Target, a DinB superfamily protein from Gammaproteobacteria: MTVIEQNLHQLDLIRLILRQVQPEHYRQVKDWPGEPSVGKHIRHVLDHYQQLWLASDSQQLDYRLRLRDEGTQSDPQKALHWIERLQTWLQCLEADELDTQLSYQFAEGTTFTSLQRELDFVASHAVHHLALIHAMLEPWGYPWPEEAGVHSSTREYHKRCAP

Starting design, a 70-residue minibinder: STEEQVRFYIQVFAEYFGAPDPPTIEEAEEEFGVESPEELLALFDRLFFDDELTREEYEEMFAKIERAMQ

Computed backbone of the complex, before any changes:
Amino acid sequence: MTVIEQNLHQLDLIRLILRQVQPEHYRQVKDWPGEPSVGKHIRHVLDHYQQLWLASDSQQLDYRLRLRDEGTQSDPQKALHWIERLQTWLQCLEADELDTQLSYQFAEGTTFTSLQRELDFVASHAVHHLALIHAMLEPWGYPWPEEAGVHSSTREYHKRCAP
Amino acid sequence: STEEQVRFYIQVFAEYFGAPDPPTIEEAEEEFGVESPEELLALFDRLFFDDELTREEYEEMFAKIERAMQ
């Protein structure tokens, strides 16, 4: 599975969840530091993809410039529409574009990375947030895609042990 | 409580890595070099929502989580 296919797959899993989630559960804030909600986790994931999409054109990457759009955090339908746009971008990427060098910005300076390296990162980042989202939605009993929010080695074990 | 929130995160990570025997809070404190459940919770919240966390720091924190689950 290519890194493009990997990201398309993770976004598909998020879409399946978003189609089922009630807006009130999507917005519900836990009484924890950071006041997390399912919507906040989704917006955080999508903001990373947004910054990488912008960087694929500008060759300048700084995840700290995320817009933190309240719309995607509060409305699962807006998040769904944004995911469709992200998937269109990913589907249009050619394999040779994956070697694109990006200037990665820190407060202390600049380093270099590639679009492929960052696509691998944001895919893993999405899986980590999906693991938390799964646990946050568990009390409401939503159907959950079997492979969502689990490490690749865990997914491989489940395939071998599935009936 | 803070301990309940920390256990929530530990369970999430255990399921993510497929680890049937997750660490205690004290074992996680040792892996991360912290002295309280409050400090652990702050680290776990930082992992997911810290605007200043670099990709390298993020990946290193997850490597520590993976070691703690073994």
């Amino acid at each position: 599975m290519t890194v493009i296919e990997q990201n398309l797959h993770q976004l598909d899993l998020i879409r399946l969840i978003l189609r089922q989630v009630q807006p009130e559960h999507y917005r519900q804030v836990k009484d924890w530091p950071g006041e997390p909600s399912v919507g906040k986790h989704i917006r955080h994931v999508l903001d990373h993809y947004q910054q990488l999409w912008l960087a694929s054109d500008s060759q300048q990457l700084d995840y700290r410039l995320r817009l933190r759009d309240e719309g995607t955090q509060s409305d699962p339908q807006k998040a769904l529409h944004w995911i469709e746009r992200l998937q269109t971008w990913l589907q249009c990427l050619e394999a040779d574009e994956l070697d694109t060098q990006l200037s990665y910005q820190f407060a202390e300076g600049t380093t270099f990375t590639s679009l492929q390296r960052e696509l691998d990162f944001v895919a893993s980042h999405a899986v980590h947030h999906l693991a938390l989202i799964h646990a946050m939605l568990e009390p409401w009993g939503y159907p959950w895609p079997e492979e969502a929010g689990v490490h690749s080695s865990t997914r491989e074990y489940h395939k071998r042990c599935a009936p | 409580s803070t301990e309940e929130q920390v256990r929530f995160y530990i369970q999430v990570f255990a399921e993510y890595f497929g680890a049937p025997d997750p660490p205690t809070i004290e074992e996680a404190e040792e892996e991360f070099g912290v002295e309280s459940p409050e400090e652990l919770l702050a680290l776990f919240d930082r992992l997911f929502f810290d605007d200043e966390l670099t990709r390298e720091e993020y990946e290193e924190m997850f490597a520590k989580i993976e070691r703690a689950m073994q």

The site centered on a target helix bearing Phe121, His125, His128, Ala131 and Leu132. Around it lay a loop carrying Trp32, a strand carrying Tyr104, and the segment from Gly149 to Thr154. All structures and binding outcomes described here were computed, and none was measured. Each design was made from the best binder so far, the incumbent, and compared with it.

The first mutation, G18T, replaced a binder loop glycine whose backbone hydrogen-bonded to target Thr154. The calculation strongly disfavored it. The threonine only grazed target Val150 and Thr154, and binder Tyr16 and Phe17 also lost their backbone bonds to Thr154. A β-branched residue probably could not adopt the turn that glycine allowed.

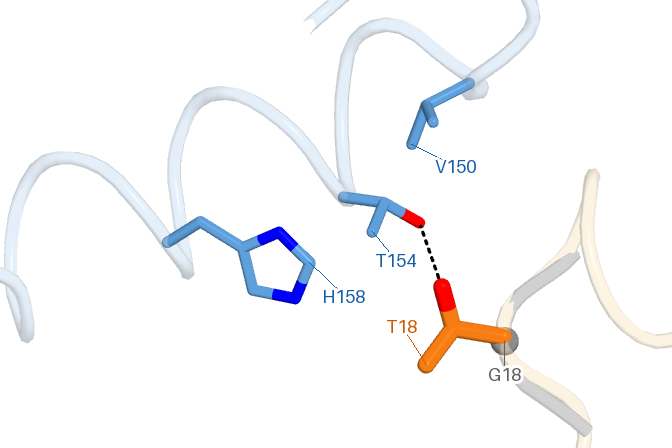
G18T beside target Val150, Thr154 and His158, with the old residue gray, the new one orange and the target's residues blue. Dashes in these pictures mark polar contacts in a single prediction; a bond that most other predictions lack is treated as absent in the text.

Y58L, in binder helix 4, exchanged a tyrosine that lay against target Phe121, His125 and His128 and hydrogen-bonded to the last. This design was strongly disfavored. Leucine reached only Phe121, suggesting that spanning this surface took the length and polar tip of tyrosine.

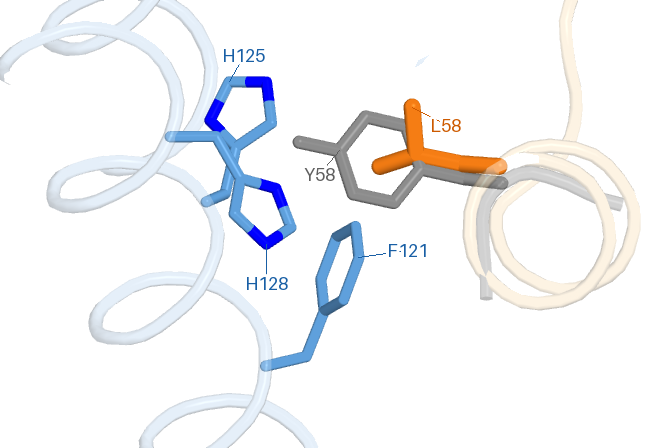
Y58L with target Phe121, His125 and His128.

In the same helix, R55L removed an arginine that contacted target Tyr104, Arg117 and Phe121, hydrogen-bonded to Thr113 and formed a salt bridge with Glu118. The calculation went heavily against it. Only the Phe121 contact survived. Any relief from the like charge of Arg117 was apparently outweighed by losing the hold around Tyr104 and its neighbors.

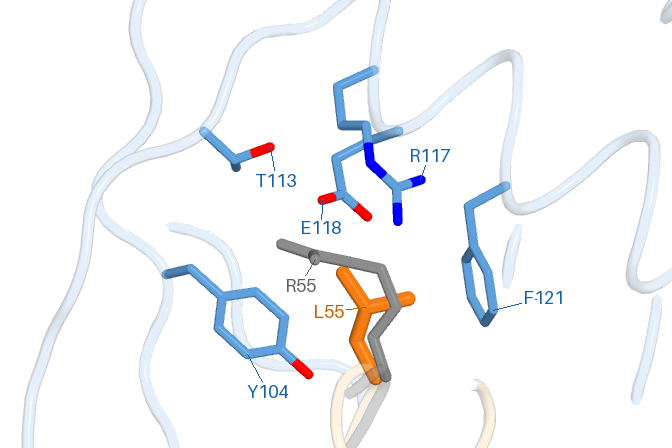
R55L among target Tyr104, Thr113, Arg117, Glu118 and Phe121.

Binder Glu59 paired with target Arg117 and rested on Phe121. Its mutation E59W was disfavored. The tryptophan left both partners for target Ser124 and His128, where its bulk may have been a poor fit beside the binder rings already present.

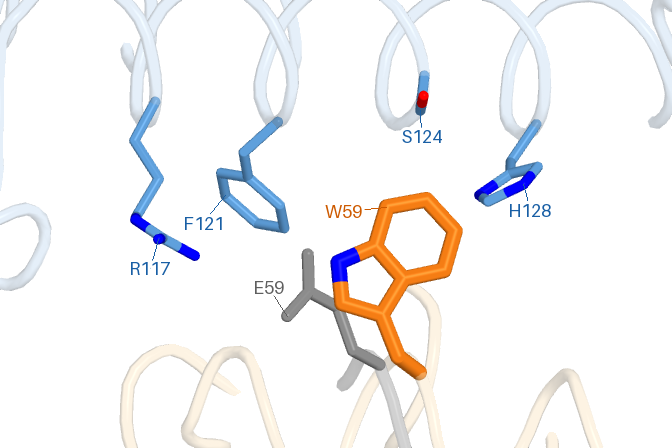
E59W with target Arg117, Phe121, Ser124 and His128.

V12A shortened a valine in binder helix 1 that touched target Ala131 and Leu132. The calculation favored this design, and it became the incumbent. Alanine kept the Leu132 contact, while binder Phe8, a turn away, gained target Lys30, Leu132 and Met136. The smaller side chain probably let that ring settle more fully against the target.

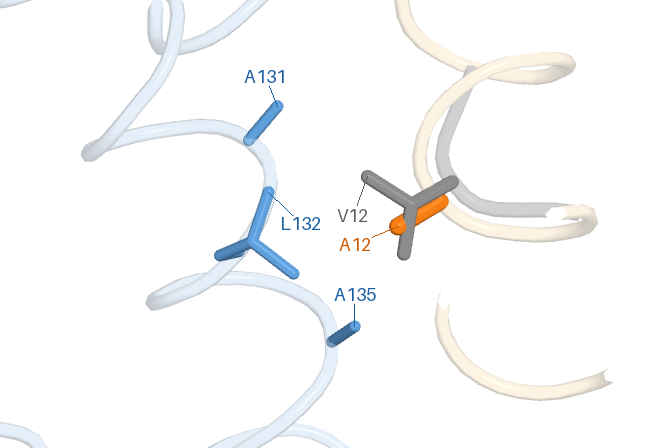
V12A facing target Ala131, Leu132 and Ala135.

R55H returned to the binder arginine, which now met target Tyr104, Glu118 and Phe121. The calculation showed no real preference, and the incumbent stayed. Histidine lay against those three residues and target Tyr63, hydrogen-bonding to Tyr104 and Glu118. Unlike leucine, the polar ring kept this patch occupied, which may have made up for the salt bridge.

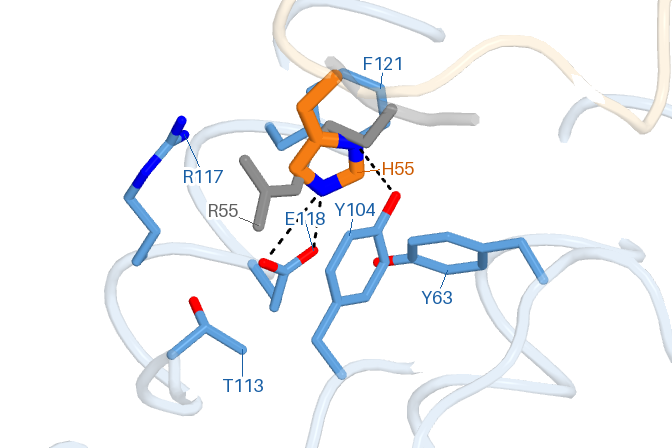
R55H among target Tyr63, Tyr104, Thr113, Arg117, Glu118 and Phe121.

E56A trimmed the next binder residue, a glutamate that touched and hydrogen-bonded to target Tyr104. The outcome was essentially neutral, and the mutation was not kept. Alanine made no lasting contact, and the bonds from binder Arg55 to target Tyr104 and from binder Glu59 to target Arg117 lapsed. A new salt bridge between binder Glu52 and target Arg64 may have compensated.

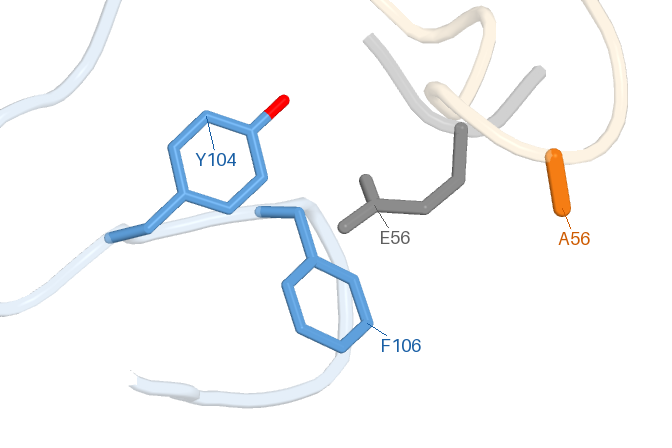
E56A near target Tyr104 and Phe106.

Early in binder helix 1, Q5G removed a glutamine side chain that leaned on target Trp32. It was favored and was carried forward with V12A. Glycine scarcely met the tryptophan, but in binder helix 3 Leu41 now touched it and Asp45 hydrogen-bonded to it. Clearing space may have improved the fit of this target loop against helix 3.

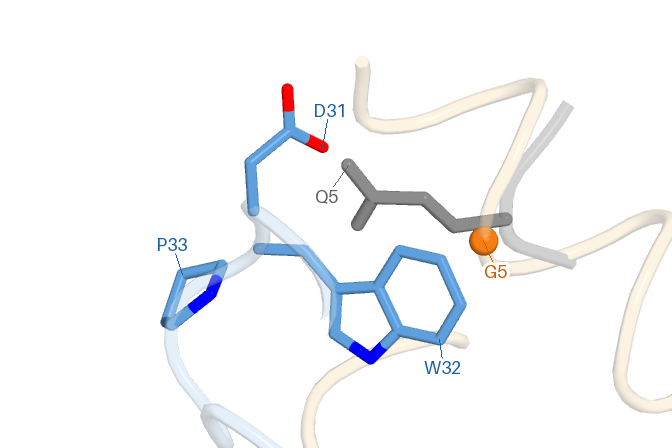
Q5G beside target Asp31, Trp32 and Pro33.

F13G deleted a ring in binder helix 1 that only brushed target Leu132. The calculation disfavored the change. Glycine had no stable partner, and binder Tyr9 and Asp45 lost interactions with target Trp32. Since Phe13 offered so little direct contact, its role was probably to support the binder's own fold.

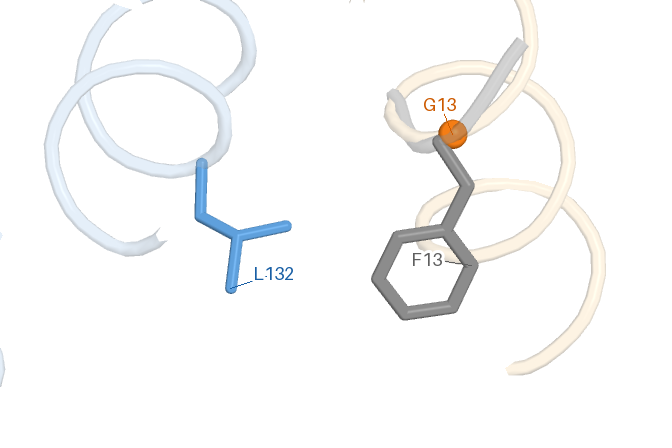
F13G with target Leu132.

F48Y added a hydroxyl to a ring in binder helix 3 that sat among target His41, His128, His129 and Leu132, with a backbone hydrogen bond to His44. The design was strongly disfavored. Tyrosine made all the same contacts, so these do not explain the result. One possibility is the cost of burying a hydroxyl without a partner.

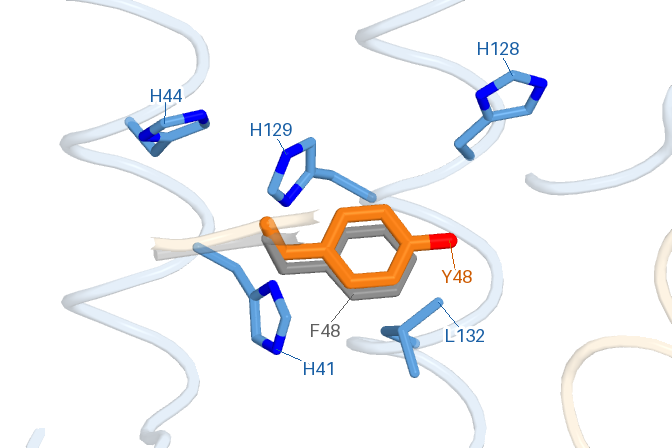
F48Y among target His41, His44, His128, His129 and Leu132.

E52K+Y58T+F62M changed a binder loop glutamate at the fringe of target Arg64, the tyrosine spanning target Phe121, His125 and His128, and a phenylalanine resting on His128. Together they were disfavored. Lysine remained marginal and methionine still met His128, but threonine retained only Phe121. The resemblance to Y58L points toward the lost tyrosine, although the three effects were not separated.

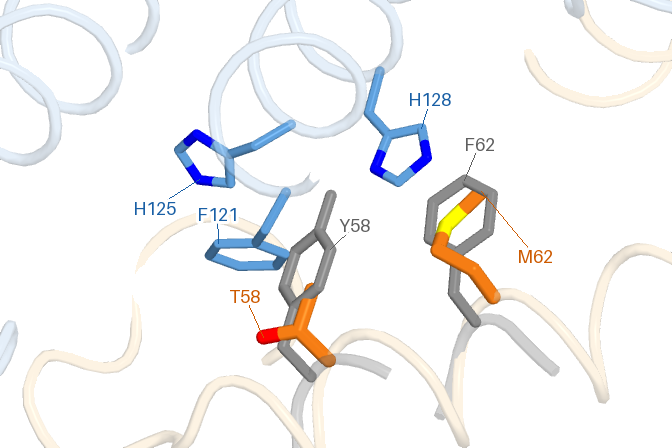
Y58T+F62M with target Phe121, His125 and His128.

In E4A+Y9R+E59M, the binder gave up a glutamate near the like-charged target Asp31, a tyrosine on target Trp32 and Leu132, and the glutamate paired with target Arg117. The calculation disfavored the set by a wide margin. Alanine touched Trp32, methionine kept only target Phe121, and arginine turned to target Glu35 and the Gly34 backbone. These polar links may have been a poor trade for aromatic packing, but no single mutation could be blamed.

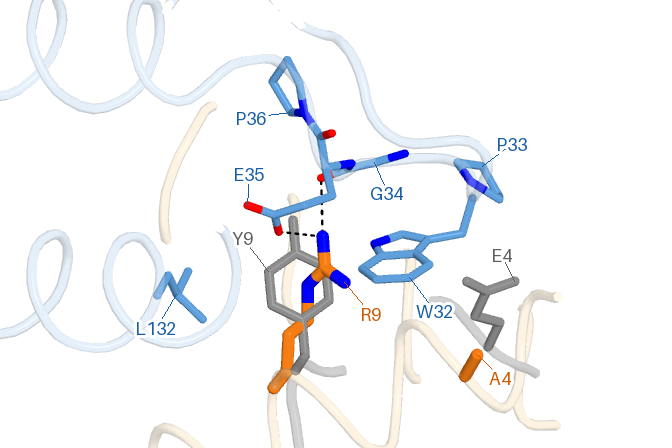
E4A+Y9R near target Trp32, Pro33, Gly34, Glu35, Pro36 and Leu132.

Y16N replaced a tyrosine in binder helix 1 that contacted target Val127, His128, Ala131, Val150 and His151 and hydrogen-bonded to His128. It was disfavored. Asparagine preserved a backbone bond to His151 and found the backbone of target Gly149, but it nestled only against Ala131. A small amide seemingly could not replace the broad surface of the ring.

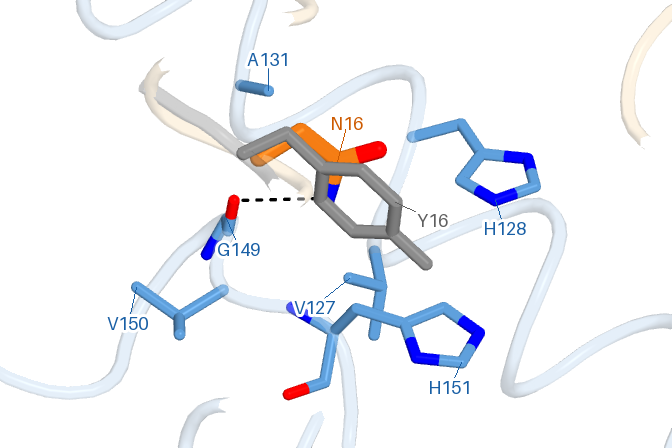
Y16N among target Val127, His128, Ala131, Gly149, Val150 and His151.

S1G+D51P+R55P altered the binder's first residue, which skimmed target Asp31 and Trp32, a loop aspartate paired with target Arg66 and Arg68, and the arginine on target Tyr63, Tyr104, Glu118 and Phe121. The combination was favored by the calculation and became the incumbent. Binder Gly1 formed a backbone bond with Asp31, Pro51 met target Arg64, and Pro55 retained all three aromatic partners. The prolines may have stiffened the loop and the start of helix 4 enough to offset the lost salt bridges, though credit belongs only to the set.

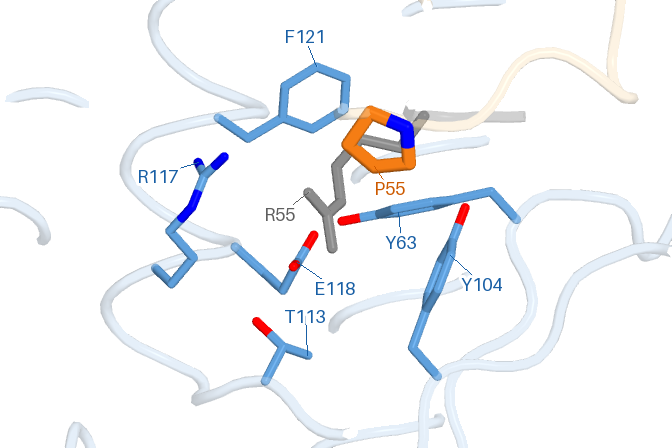
R55P among target Tyr63, Tyr104, Thr113, Arg117, Glu118 and Phe121.

F62N put an amide in place of a ring in binder helix 4 that rested on target His128. The calculation disfavored it. Asparagine hydrogen-bonded to His128, but binder Tyr16 lost its own bond to that histidine and binder Tyr58 no longer lay against it. The new bond probably came at the expense of a better arrangement.

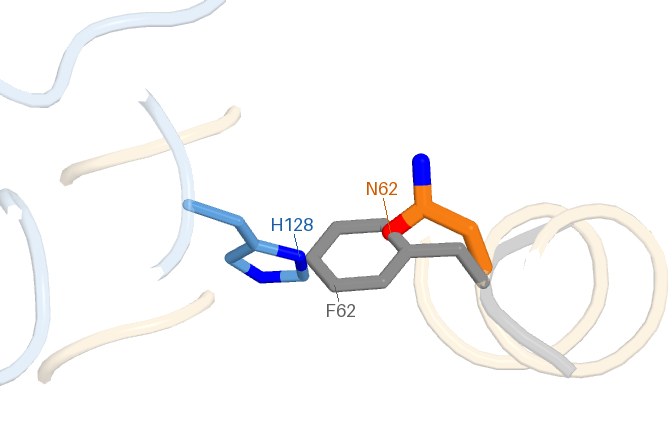
F62N beside target His128.

F8A cut back the ring in binder helix 1 that reached target Lys30, Trp32, Leu132, Ala135 and Met136. This was strongly disfavored. Alanine held only Trp32, and contacts shifted along the helix, with binder Ala12 gaining target Ala131 as binder Tyr16 lost it. The ring likely both filled a largely nonpolar pocket and positioned the helix.

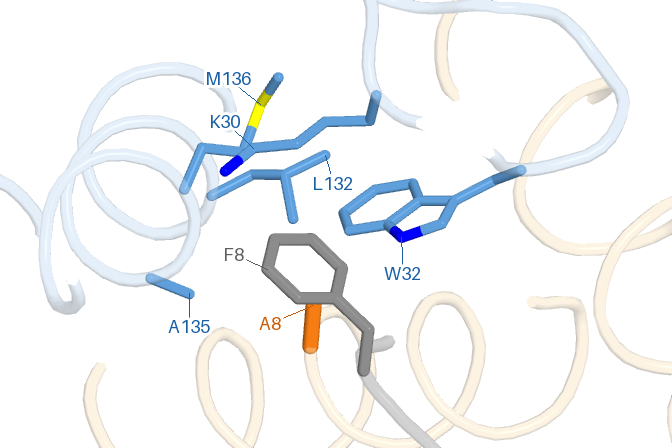
F8A with target Lys30, Trp32, Leu132, Ala135 and Met136.

E35D shortened a binder loop glutamate that had no persistent contact with the target. It was neither clearly favored nor disfavored, and the incumbent stood. Aspartate likewise made no contact, consistent with a conservative change outside the interface.

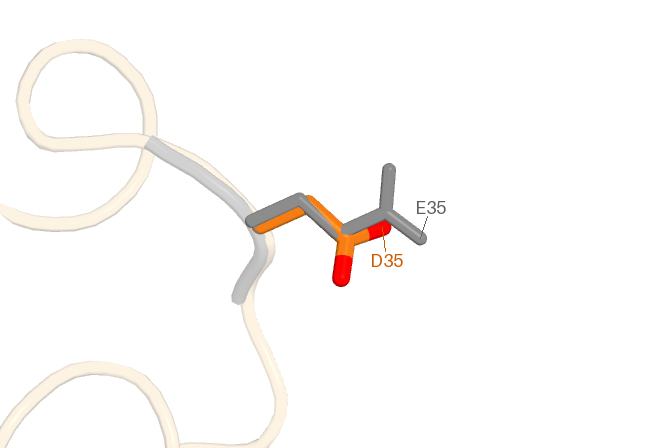
E35D, with no target residue near enough to be drawn.

The best design carried S1G+Q5G+V12A+D51P+R55P. The calculation strongly favored it over the starting design, and its interface was predicted with confidence.

Final design: GTEEGVRFYIQAFAEYFGAPDPPTIEEAEEEFGVESPEELLALFDRLFFDPELTPEEYEEMFAKIERAMQ

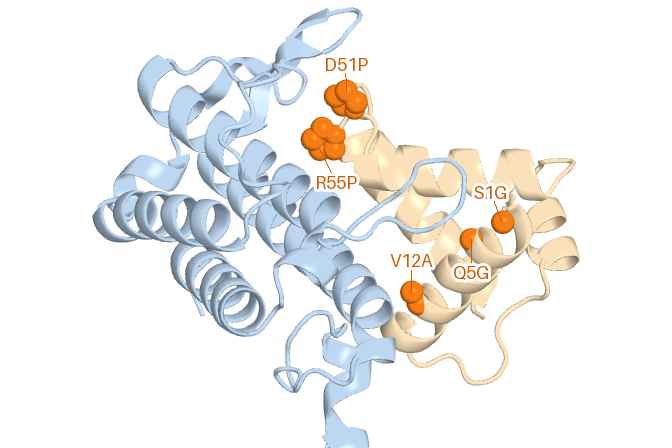
The final complex, with the target pale blue, the binder pale orange and side chains that differ from the start shown as orange spheres.

Against this target, the predictions favored a binder that laid aromatic side chains along the central helix. Binder Phe8 filled the pocket between target Trp32 and Met136, while binder Tyr16, Phe48, Tyr58 and Phe62 surrounded target His128, with both tyrosines hydrogen-bonding to it. Small residues were preferred at binder positions 5 and 12, apparently making room for other side chains to engage. Binder position 55 accepted arginine, histidine or, alongside Gly1 and Pro51, proline, all of which reached target Tyr104 as well as Phe121.

The predictions argued against shrinking the binder's interface rings or its supporting Phe13, adding a hydroxyl to Phe48, or placing threonine at position 18, leucine at 55 or tryptophan at 59. Several salt bridges could be given up when other contacts took their place, whereas designs that traded aromatic packing for new polar bonds were disfavored.